The starting design was an 86-residue helical minibinder modelled against a BrnT family toxin from Pseudomonadota, with its fifth helix lying across the target's strands.

Target sequence: MEIEFDPAKDEINREKHGASLALAEDVLSDPGRIDLVDTRIDYSEDRTVTYGRVKGRVWVCVFTRRGSAYRPISGRKANDRETKRYHDTPR

Starting binder sequence: SIIDLLYEFADKINEEYPDSLEEMNRHMSDFLEKYPGVDFPDSVFRVLDGELFERLVKRMGAPPDMYAGIMINNLEFLINDIPEAQ

Predicted structure:
Amino acid sequence: MEIEFDPAKDEINREKHGASLALAEDVLSDPGRIDLVDTRIDYSEDRTVTYGRVKGRVWVCVFTRRGSAYRPISGRKANDRETKRYHDTPR
Amino acid sequence: SIIDLLYEFADKINEEYPDSLEEMNRHMSDFLEKYPGVDFPDSVFRVLDGELFERLVKRMGAPPDMYAGIMINNLEFLINDIPEAQ
Repeated sequence: MEIEFDPAKDEINREKHGASLALAEDVLSDPGRIDLVDTRIDYSEDRTVTYGRVKGRVWVCVFTRRGSAYRPISGRKANDRETKRYHDTPR
Repeated sequence: SIIDLLYEFADKINEEYPDSLEEMNRHMSDFLEKYPGVDFPDSVFRVLDGELFERLVKRMGAPPDMYAGIMINNLEFLINDIPEAQ
């Protein structure tokens, strides 16, 4: 898979959320990941949210897609309710 | 900055875990009333619009315990689109 992101946004994500946007590759590689499609009005690109487990912790990546490339814009630790849902969802 | 205020709101949502439309709407209103002198762009008011949020979670079929996470994710999309004024 192809991942590309803005280095300035990567620096912000490291400061705010303690991880590089490069984490998105690991999140997308989780075979148990949960993908949500956010279709809010006014976006010209597909926007997606993926919950994926990386090294025992559930993360949430928010990204857009352009062709075959994934463009992560944030990556954060899942909150307690999101973590429980990840583990409790049959799949 | 507006971005800092939006992160503050996201942190509040994560802490309070609103799990009803009524609670979520109250948090949105409280935030906007707390900062009446801030010239928020229209995109902020769209994300913090109770009717639009309700339509989103109904379209997604989201149970109430997902509302907080959905709002936080939408705030991240919003923050990504806002030019930072320095």

On that helix, Asn73 and Phe77 rested against target Val49 and Val62, while binder Glu76, Asn80 and Asp81 made polar contacts with target His17, Lys9 and Arg47, respectively. Binder Asp65 and Met66 met target Arg85, and helix 4 lay along the target loop around Arg40.

All structures and effects described here came from computation, not from experiment. Each mutant carried one edit to the binder and was compared with the parent sequence, the best design up to that point.

E76Q, in helix 5, was predicted to weaken binding. Glutamine still lay against target Ser74 but lost the hydrogen bond that glutamate had made to target His17. A neutral amide of nearly the same shape thus did not stand in for the carboxylate.

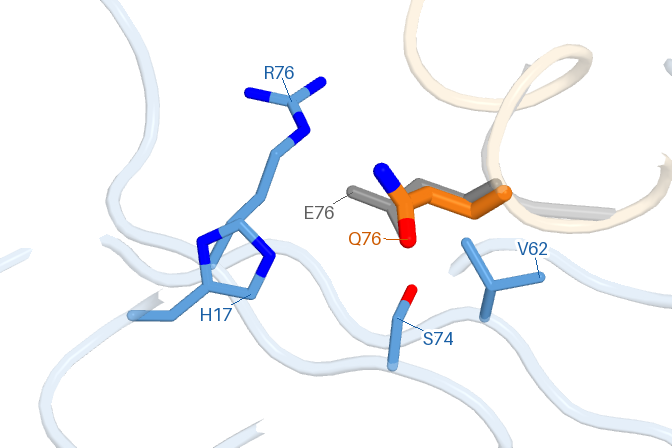
E76Q near target His17 and Ser74, with the old side chain in gray, the new one in orange and target residues in blue. Each close-up shows one of several predicted models, with close polar atoms joined by dashes; the text counts only contacts that most of the models share.

Predicted affinity fell with N73V, also in helix 5. Asparagine had touched target Val49 and Val62 while hydrogen-bonding to target Tyr51 and Arg76, whereas valine could not be placed with confidence. The site probably suited a small side chain with a polar tip.

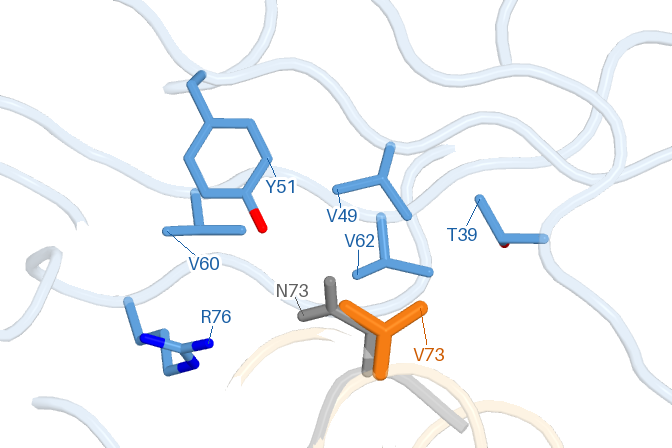
N73V among target Val49, Tyr51, Val62 and Arg76.

The neighbouring edit I72W was predicted to be damaging. Tryptophan leaned on target Arg76 as isoleucine had, but amid gains and losses elsewhere, binder Asn73 gave up its hydrogen bond to target Tyr51. The bulky ring may have shifted the seating of the helix.

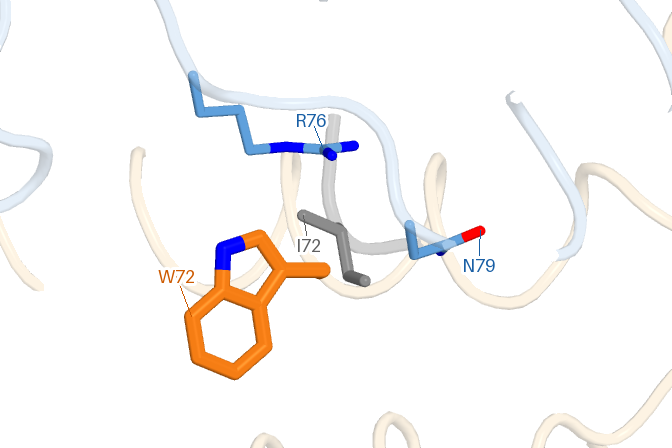
I72W beside target Arg76 and Asn79.

With E76N, predicted affinity fell sharply. Glutamate had reached target His17 and Ser74, but the shorter asparagine had no well-defined placement. Its low helix propensity, or a polar group left without a partner, may have contributed.

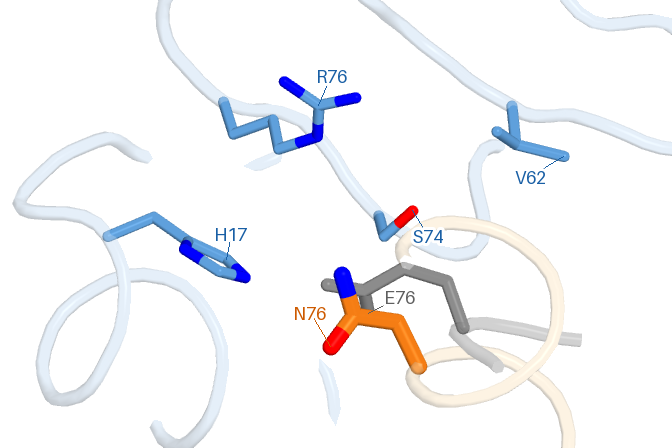
E76N with target His17, Val62, Ser74 and Arg76.

N80M, further along helix 5, was predicted to weaken binding. Methionine kept the packing against target Lys9 and Ile73 and added target Ile12, but lost asparagine's hydrogen bond to the lysine. The extra nonpolar contact apparently did not repay that loss.

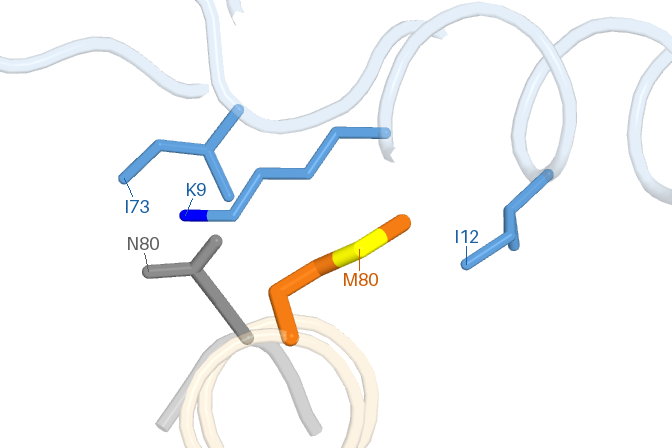
N80M beside target Lys9, Ile12 and Ile73.

F53D, in helix 4, was predicted to be tolerated without a gain, and was not kept. Neither side chain made a lasting contact with the target, which may explain why so drastic a chemical change mattered so little at the interface.

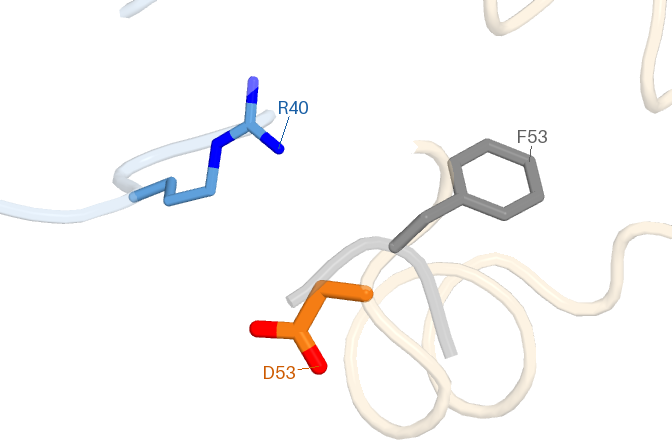
F53D shown with target Arg40.

E76A left predicted affinity about level, and the parent sequence stayed in place. Alanine lost the hydrogen bond to target His17 and only grazed target Val62, Ile73 and Ser74, while helix 4 gained contacts with the target loop. The bond was therefore dispensable in this mutant, suggesting that glutamine and asparagine had suffered from a poor fit of their own.

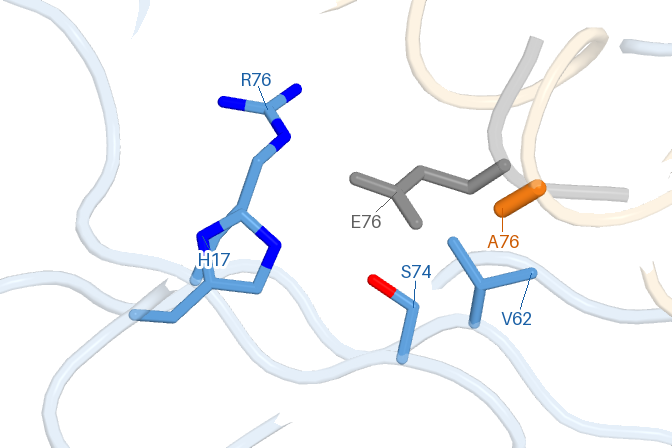
E76A near target His17, Val62 and Ser74.

Y17Q, in the loop after helix 1, was predicted to strengthen binding and was carried forward. Like tyrosine, glutamine lay against target Asn79 and Arg81. It hydrogen-bonded to target Asp80, whose backbone tyrosine had engaged, and added a backbone hydrogen bond with target Arg81. A slimmer, flexible side chain may have fitted this polar patch better, although new contacts between helix 4 and target Thr39, Arg40 and Ile41 could also have helped.

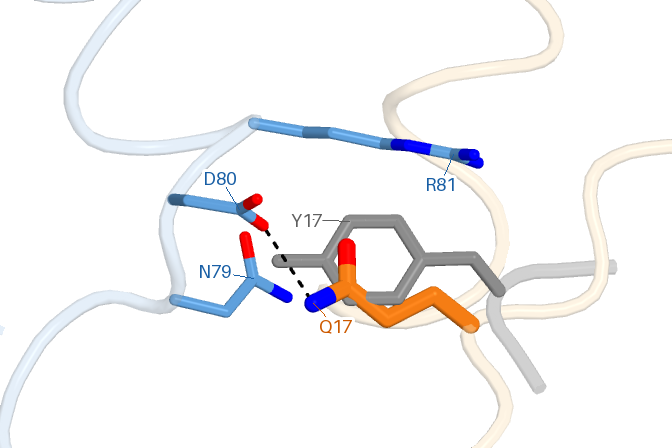
Y17Q beside target Asn79, Asp80 and Arg81.

E76Y was predicted to be severely damaging. Tyrosine preserved both the hydrogen bond to target His17 and the contact with target Ser74, though binder Gln17 lost its bond to target Asp80. The local contacts did not explain so large a drop; the ring may have been hard to accommodate.

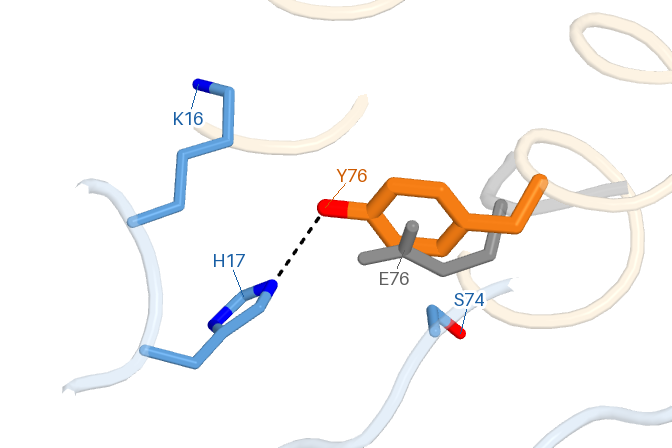
E76Y with target Lys16, His17 and Ser74.

The helix 1 edit D11Q was predicted to be neutral and was not retained. Aspartate had formed a salt bridge with target Lys16, while glutamine had no persistent partner on the target. That ion pair seemed to contribute little.

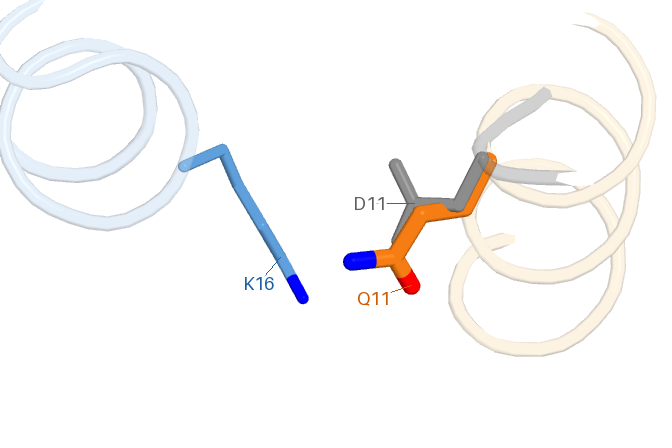
D11Q near target Lys16.

Predicted affinity rose with H27Y, in helix 2, and the edit joined Y17Q in the parent sequence. Neither histidine nor tyrosine engaged the target steadily, and the only change elsewhere was that binder Asn80 stopped packing against target Lys9. The contacts did not account for the gain, though an effect on the binder's own fold was possible.

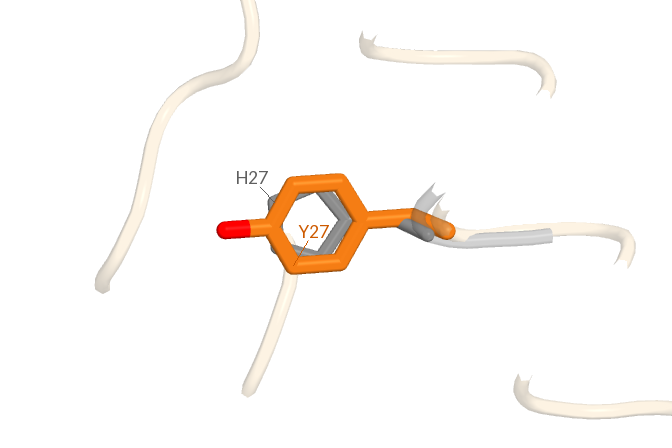
H27Y, with no target residue close enough to be drawn.

M66Y, early in helix 5, was predicted to weaken binding greatly. Methionine had lain against Glu82 and Arg85 on a target helix; tyrosine kept the latter but exchanged target Glu82 for Arg81. A rigid ring probably could not follow this surface as the flexible, nonpolar chain had.

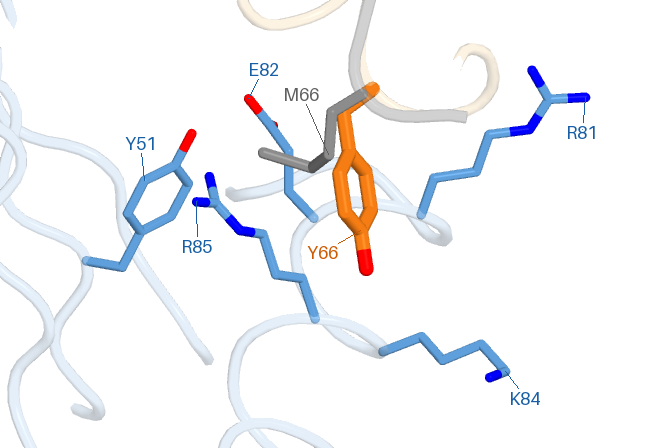
M66Y among target Tyr51, Arg81, Glu82 and Arg85.

D11I made little difference to predicted affinity and was set aside. Isoleucine, like glutamine, gave up the salt bridge to target Lys16 and formed no stable contact in its place, reinforcing the inference that the charge was not needed.

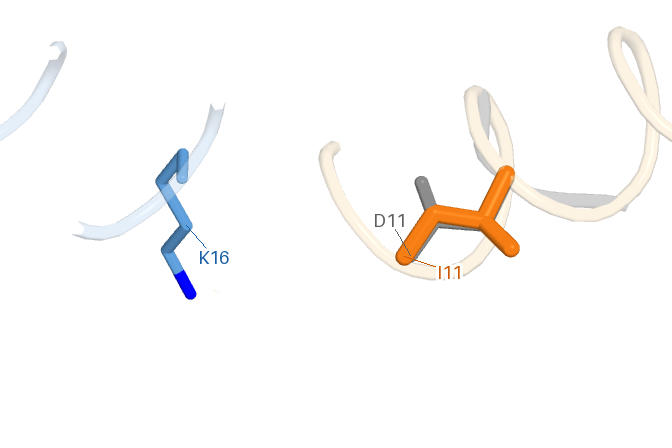
D11I near target Lys16.

N74V, in helix 5, was predicted to be advantageous and entered the parent sequence. Asparagine had hydrogen-bonded to target Arg40 in the starting design but by now only brushed it. Valine settled against target Ile41, and binder Arg59 gained a hydrogen bond to the backbone of target Asp38. Trading an underused polar group for a hydrophobic contact was a plausible source of the gain.

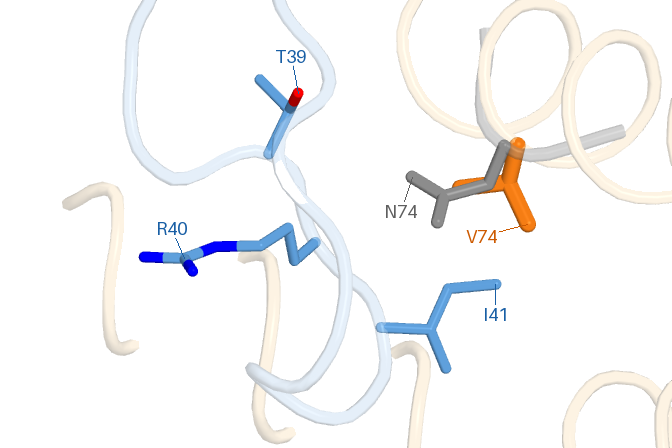
N74V beside target Thr39, Arg40 and Ile41.

For N73F, predicted affinity fell. Phenylalanine reached target Leu36, Thr39 and Val49, but left target Val62 and could not reproduce the hydrogen bonds to target Tyr51 and Arg76. Together with the valine mutant at this position, this suggested that hydrophobic surface was no substitute for those bonds.

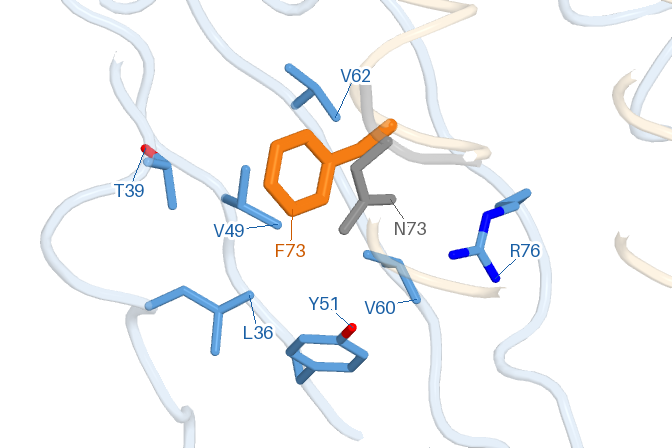
N73F among target Leu36, Thr39, Val49, Tyr51 and Arg76.

P83L, near the end of helix 5, was predicted to strengthen binding and was adopted. Proline had made no consistent contact, whereas leucine rested on target Ile12, and binder Glu84 gained a salt bridge with target Lys9. Some contacts disappeared, including the bond from binder Arg59 to the backbone of target Asp38. Leucine probably supplied hydrophobic packing, and removing proline may also have steadied the helix end.

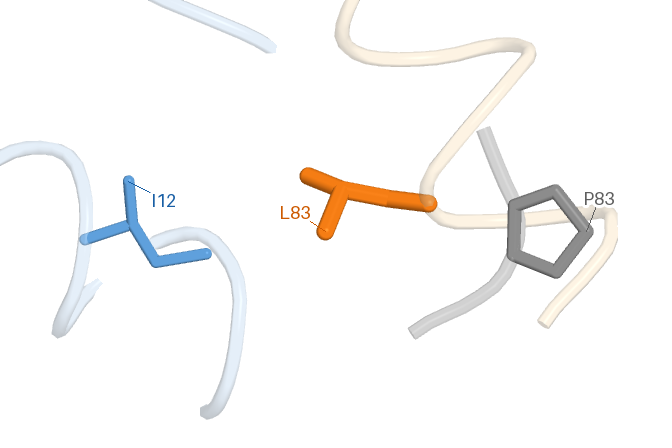
P83L beside target Ile12.

D4E, in helix 1, was predicted to leave binding essentially unchanged and was not taken further. The edit lengthened the side chain while keeping its charge, and neither acid held a contact with the target.

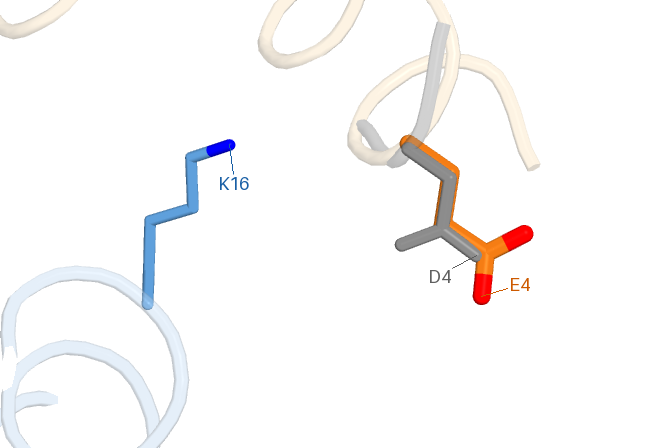
D4E shown with target Lys16.

P63E, in the loop before helix 5, was predicted to be tolerated, and the parent sequence was retained. Proline had sat against target Arg85, which glutamate scarcely reached. Placing an opposite charge nearby was not enough to produce a salt bridge.

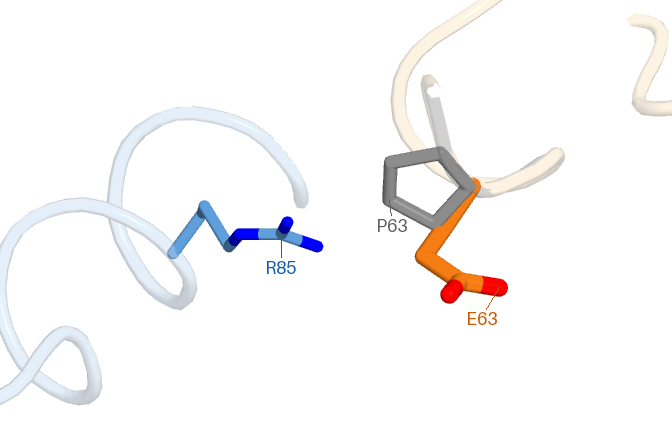
P63E near target Arg85.

Predicted affinity fell steeply with M66D. Aspartate formed a salt bridge with target Arg85 but lost methionine's packing there and against target Glu82, and binder Gln17, Leu56 and Arg59 also shed contacts. As with tyrosine, the likely cost was losing a pliable nonpolar side chain, perhaps compounded here by repulsion from target Glu82.

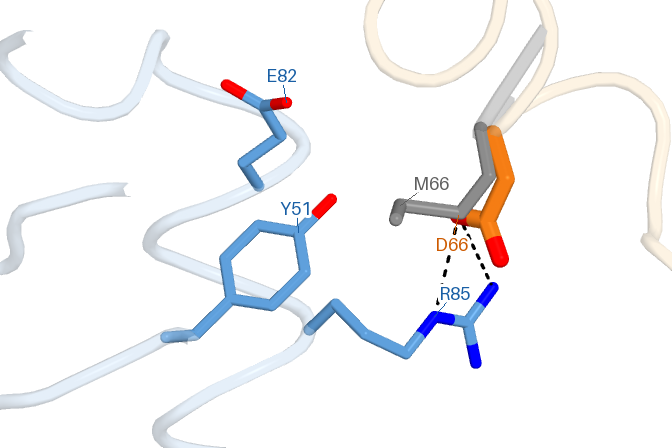
M66D with target Tyr51, Glu82 and Arg85.

The best design overall was Y17Q+H27Y+N74V+P83L. Its predicted binding was much stronger than that of the starting design, and its interface was modelled with confidence.

Final binder sequence: SIIDLLYEFADKINEEQPDSLEEMNRYMSDFLEKYPGVDFPDSVFRVLDGELFERLVKRMGAPPDMYAGIMINVLEFLINDILEAQ

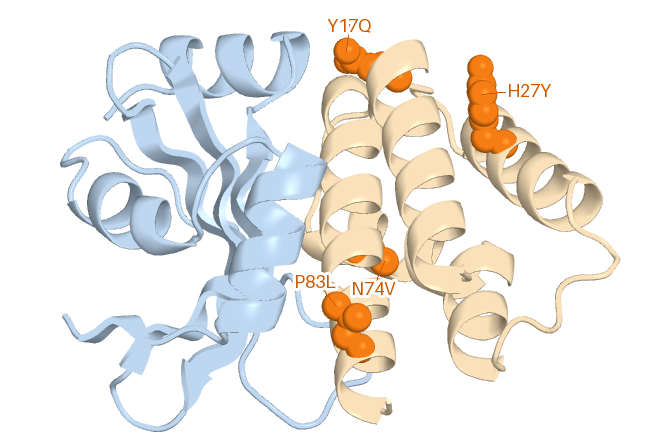
The whole final complex, with the target in pale blue, the binder in pale orange and side chains that differ from the start as orange spheres.

Taken together, the predictions favored a helix laid across the target's strands with both nonpolar and polar contacts. Binder Phe77 covered target Val49, Val62 and Ile73, and binder Asp65 and Asp81 paired with target Arg85 and Arg47, although these positions were never edited. Among the binder positions tested, the preferred residues were a small hydrogen-bonding asparagine at 73 for target Tyr51 and Arg76, another asparagine at 80 for target Lys9, a flexible methionine at 66 for target Glu82 and Arg85, and isoleucine over tryptophan at 72.

Around this core, the predictions favored glutamine at binder position 17, leucine at 83 facing target Ile12, and valine at 74, although the valine's contact with target Ile41 was not evident in the final model. Tyrosine at binder position 27 was favored without a direct contact, and the edits tried at 4, 11, 53 and 63 mattered little. The changes to avoid were hydrophobic replacements for binder Asn73 or Asn80, a ring or short acid at 66, and an amide or tyrosine at 76, where only alanine matched glutamate among the residues tried.